Scientist: The target is an HPt domain-containing protein from Flavobacteriaceae.

Target sequence: METPNLKVIQQYAQGDAETEKILLDIVIEEFPEEKENYYLHLEAKDSKKTQEAVHKIKHKISILGLEKSYEIANTYEANLLENNFDLQNEFHQILENITSFIASL

Starting minibinder: SEEEEEELEEELEEYFEKIEEIFEKVEEVVEEQGSDRLSEVEFIARLFKRGIKEGEKGNKQMALRIFKAAYKMFQQALEELEEEEEEQ

Predicted structure:
């Protein structure tokens, strides 16, 4: 299972711990709302708005160093543009991995 | 000191201009190549806005650190877009 990490955040902060915390805090602040918004649109079966929500979350996936999860999210997003929900369960696992990571901080 | 504050303000202005320039360049590449890096650009813009808010509160050193991180993220995004060759 691919595990979230702070390597990307650390690179951008260039060794400055205060900047690392600011970047991480933005992720922590925004992700729960983005996850809730995703499920709201998924429940409504609005595949276009679901795709838009996935698109937003993909950036958080990237910044948490989740390269393989990013590719899964890419494919899921493309499926949603065609009103296809394949890879939904895989994407939800990614969301729970991030949720658990944030909770462990 | 007044000298340190003036240098900080000059540096902030320099980074503000650098970020605007790179942001325009990344937008141009995204429009031409149809890259799905737009969400990354949006996050960086929000980070930049956070830095502006810190500067408005008087936290100019923090604003500069945030601007430097945002600039680095834009540079990396641009480099990755330029390395993406191949979809067609």

Colleague: Every structure and outcome here is computed, with none measured in an experiment.

Scientist: What does M to R at binder position 73 do?

Colleague: It is predicted to impair binding severely. M73, in helix 3, rests against target Y12, whereas with arginine the binder cannot be placed reliably. A charge may be unwelcome in this nonpolar contact. The starting design remains the reference.

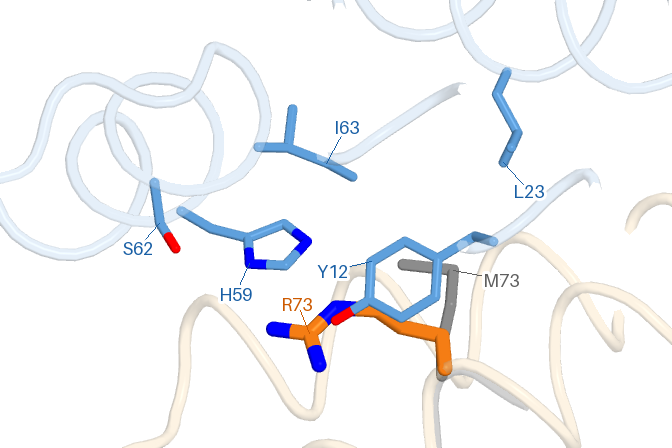
M to R at position 73, overlaid on the earlier pose near target Y12 and L23, with the old side chain gray, the new orange and target residues blue. Throughout, dashed lines are the polar contacts of just the one model drawn; the discussion ignores those that don't recur across predictions.

Scientist: And E to K at position 40?

Colleague: That is predicted to be neutral. Either side chain lies against target H59 from helix 2, suggesting that this contact needs no particular charge. Binder K72 loses target Y12, and the substitution is not kept.

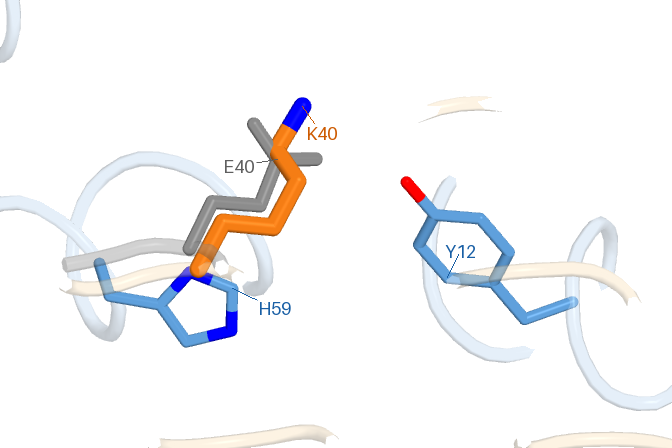
E to K at position 40, with target Y12 and H59.

Scientist: What about F to H at position 43?

Colleague: This variant is predicted to bind far worse and is dropped. F43 reaches from helix 2 into target I26, V27, H59, K60 and I63, while histidine yields no dependable pose. Its smaller, more polar ring probably suits this largely hydrophobic patch poorly.

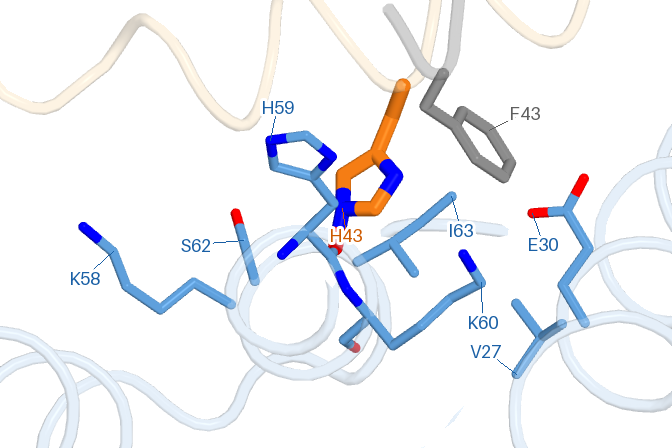
F to H at position 43, with target V27, H59, K60 and I63.

Scientist: Suppose D to E at position 36 comes with L to R at position 38.

Colleague: Predicted binding hardly changes, so the reference stands. Loop residue D36 only grazes target H55, and E36 finds no lasting partner. Position 38, in helix 2, has none before or after. Binder F43 loses target V27, and binder R46 its packing against target E30, at no evident cost.

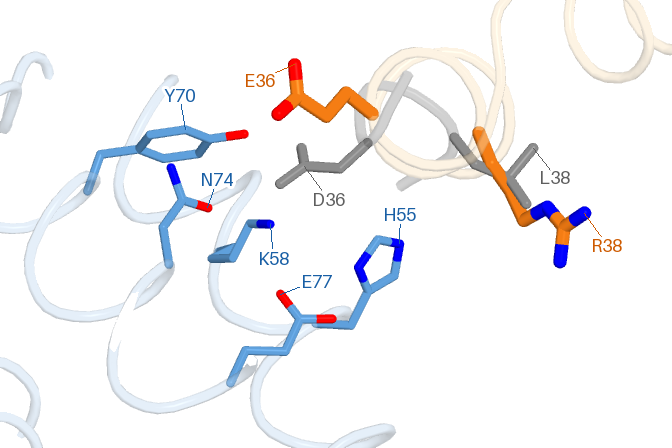
D to E at position 36 and L to R at position 38, with target H55 and Y70.

Scientist: How does L to M at position 47 fare?

Colleague: It is predicted to be neutral and is set aside. From helix 2, both residues meet target L23 and I26, as might be expected of similarly sized hydrophobic side chains.

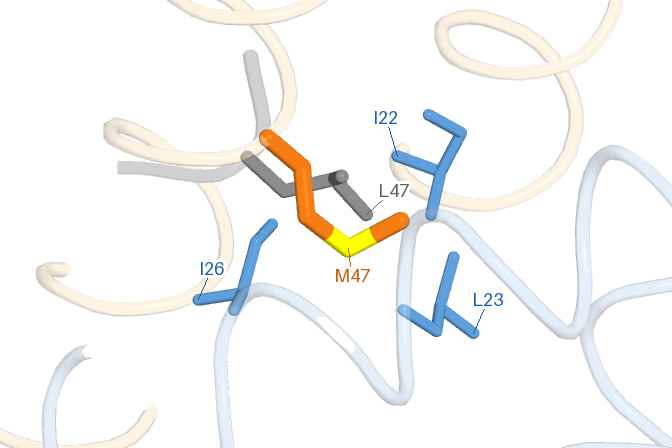
L to M at position 47, with target I22, L23 and I26.

Scientist: And S to H at position 39 with M to L at position 73?

Colleague: The pair is predicted to be deleterious and is discarded. In the reference, S39 in helix 2 brushes target H55 and H59, and M73 meets target Y12. The variant's placement is uncertain, and neither substitution can be blamed alone.

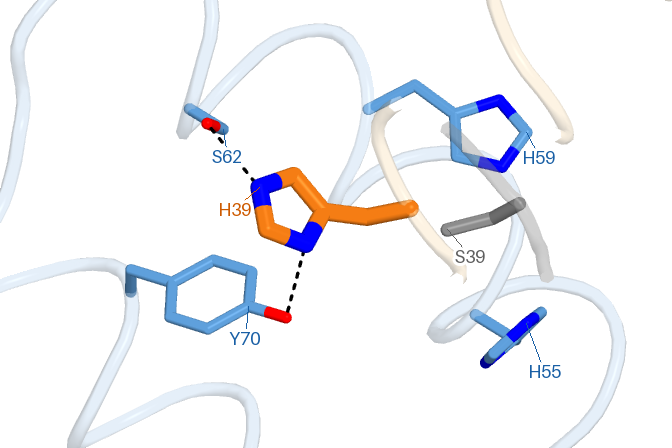
S to H at position 39, with target H55 and H59.

Scientist: What of D to T at position 36 with Q to M at position 76?

Colleague: The variant is predicted to bind about as well as the reference, which stays. T36 gives up a faint contact with target H55. In helix 3, M76 keeps target Y12 and adds Q11, but binder F43 and R46 lose packing against target V27 and E30, perhaps offsetting that.

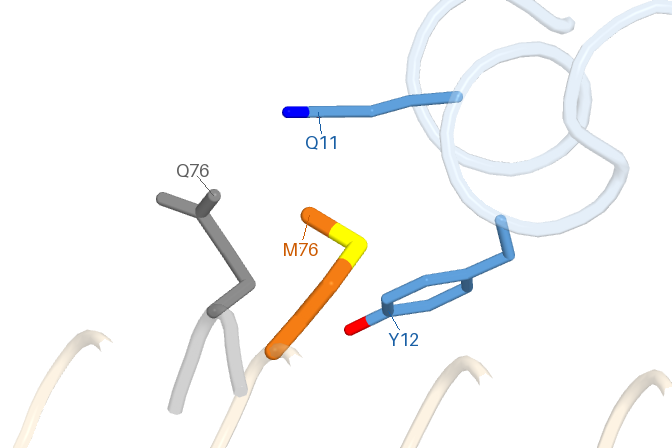
Q to M at position 76, with target Q11 and Y12.

Scientist: Take L to S at position 38 with E to D at position 40.

Colleague: Together they are predicted to be neutral, and neither is retained. Position 38 still has no steady partner. The shorter D40 merely skims target H59 and S62, so the closer contact of E40 with H59 seems dispensable here.

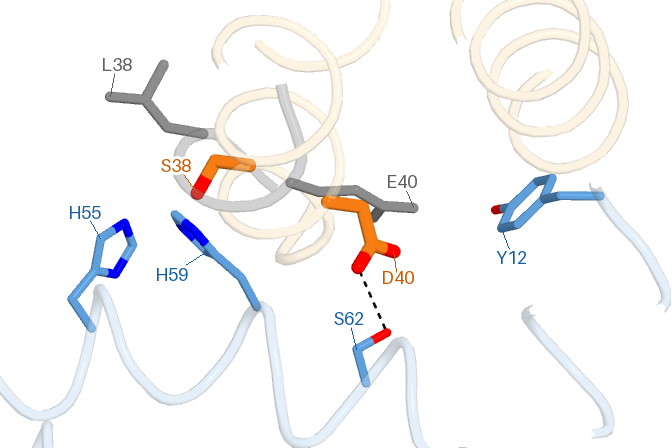
L to S at position 38 and E to D at position 40, with target H59 and S62.

Scientist: And E to Y at position 40?

Colleague: Binding is predicted to stay much the same, leaving the reference in place. The ring makes only glancing contact with target Y12 and H59, and binder F43 loses H59, so the added bulk appears to offer little.

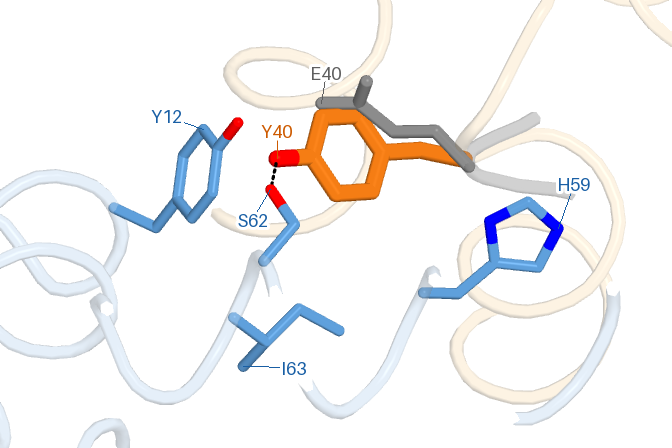
E to Y at position 40, with target Y12, H59 and I63.

Scientist: What does D to Q at position 36 do?

Colleague: It is predicted to improve binding, and this variant becomes the reference. The pose shifts, with Q36 lightly touching target S62, E67 and Y70 instead of H55. Binder S39 gains target Y70, binder E42 gains target H59, and binder E40 trades H59 for a hydrogen bond to target Y12. Some packing against target I26 and E30 is lost. The benefit may come from the rearrangement more than from glutamine's own contacts.

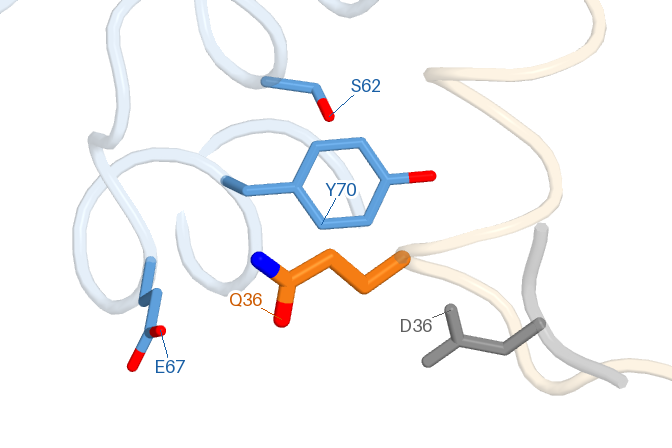
D to Q at position 36, with the old binder overlaid on the new pose near target S62, E67 and Y70.

Scientist: From there, what about E to R at position 40?

Colleague: That is predicted to impair binding, so E40 stays. Arginine still lies against target Y12 but lacks the hydrogen bond. Binder K72 gains a salt bridge to target D16 while losing A13 and T19, and binder A69 loses target L23. These losses plausibly outweigh the gain.

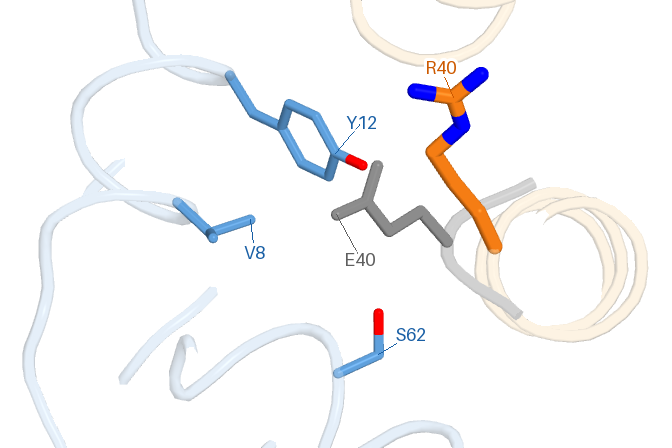
E to R at position 40, with target V8, Y12 and S62.

Scientist: And K to Y at position 72?

Colleague: The predicted effect is neutral, and K72 is retained. This helix 3 position exchanges target A13, D16 and T19 for Q11, Y12 and Q14. As the pose shifts, binder F43 and L47 gain hydrophobic contacts while E40 loses its hydrogen bond, apparently an even trade.

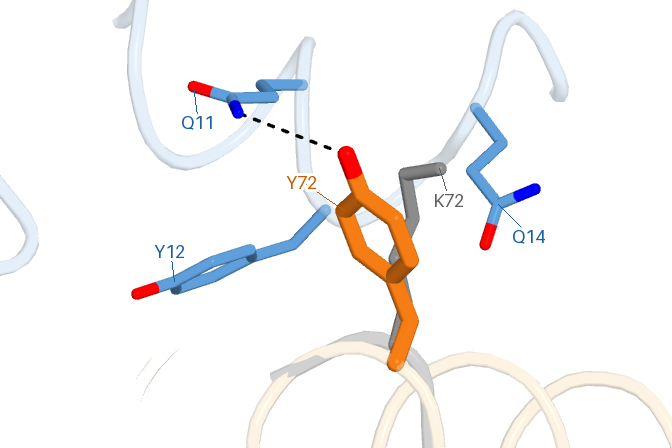
K to Y at position 72, with the old binder overlaid on the new pose near target Q11, Y12 and Q14.

Scientist: How about L to F at position 47?

Colleague: The variant is predicted to bind better and takes over as the reference. Leucine meets only target I26, whereas phenylalanine spans T19, I22, L23 and I26. The binder resettles, its F43 gaining target L23 and I26 and its E40 returning from target Y12 to H59. A broad ring probably covers this hydrophobic helix face better than leucine or methionine.

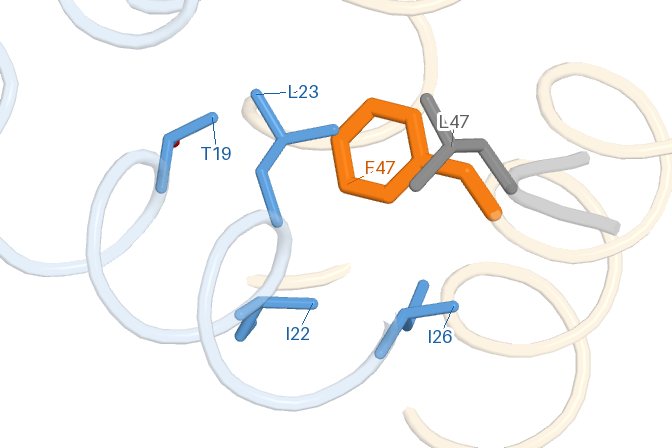
L to F at position 47, with the old binder overlaid on the new pose near target T19, I22, L23 and I26.

Scientist: What does E to Y at position 40 do in this background?

Colleague: Here it is predicted to be strongly deleterious, and it is rejected. Tyrosine keeps target H59 and adds packing and a hydrogen bond with Y12, so the contacts do not explain the result. A substitution that is neutral in one background can be costly in another.

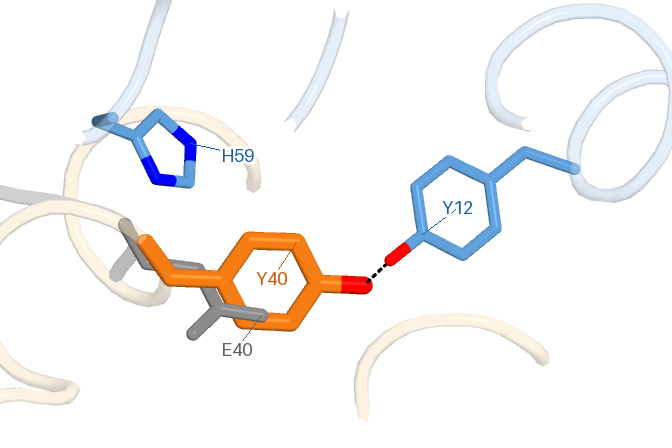
E to Y at position 40, with target Y12 and H59.

Scientist: And M to L at position 62 with I to V at position 66?

Colleague: These are predicted to improve binding greatly, and both enter the reference. In helix 3, L62 keeps target E18 and adds I22, while the smaller V66 eases off I22, just grazing it and target T19. The pair may fit better around I22, though neither can be credited separately.

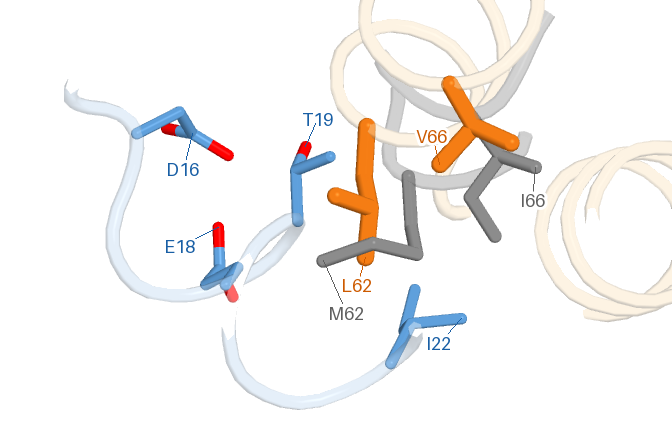
M to L at position 62 and I to V at position 66, with target E18, T19 and I22.

Scientist: What about R to D at position 37 with M to L at position 73?

Colleague: No real change in binding is predicted, so neither is adopted. In the loop, R37 hardly reaches target H55, whereas D37 rests against it and forms a hydrogen bond. Binder S39 and E40 gain hydrogen bonds to target H59. However, L73 keeps target Y12 but loses L23, and binder F43 loses target H59 and I63. Polar gains may balance lost packing.

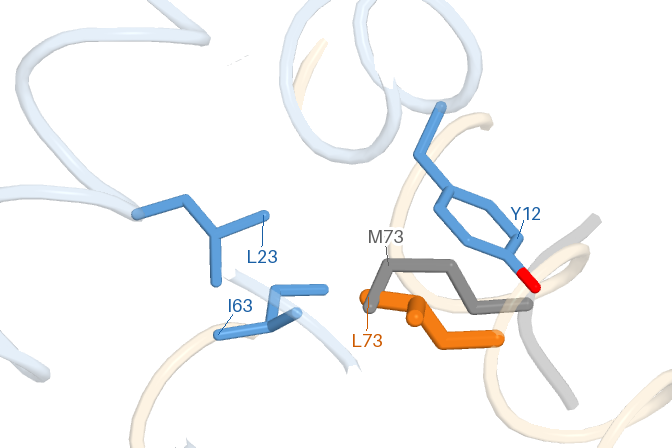
M to L at position 73, with target Y12, L23 and I63.

Scientist: Which design comes out best overall?

Colleague: The one carrying Q36, F47, L62 and V66. Its modelled interface is confident, and it is predicted to bind far better than the start.

Final sequence: SEEEEEELEEELEEYFEKIEEIFEKVEEVVEEQGSQRLSEVEFIARFFKRGIKEGEKGNKQLALRVFKAAYKMFQQALEELEEEEEEQ

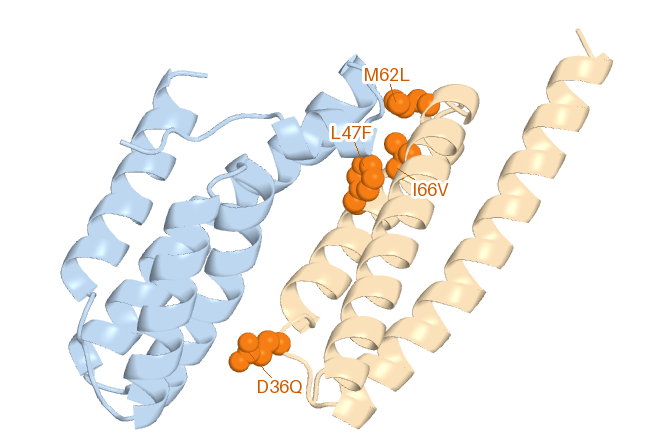
The final complex, with the target pale blue, the binder pale orange and side chains that differ from the start as orange spheres.

Scientist: So what does this target want from a binder?

Colleague: The predictions favor a hydrophobic center with phenylalanines at binder positions 43 and 47. The first covers target L23, I26, V27, H59 and I63, and the second T19, I22, L23 and I26. Alongside, they favor the aliphatic pair L62 and V66 near target I22, and a nonpolar residue such as M73 against target Y12 and L23.

Around that center, binder R46, R50 and R65 form salt bridges with target E30, E29 and the D16 and E18 pair, respectively, although no variant tests them. Glutamine is preferred at binder position 36, which ends up with a backbone hydrogen bond to target H55.

The predictions argue against histidine at binder position 43 and arginine at 73. Position 40 is tolerant in the starting design, but arginine and tyrosine are costly there in later backgrounds, making glutamate beside target H59 the safer choice.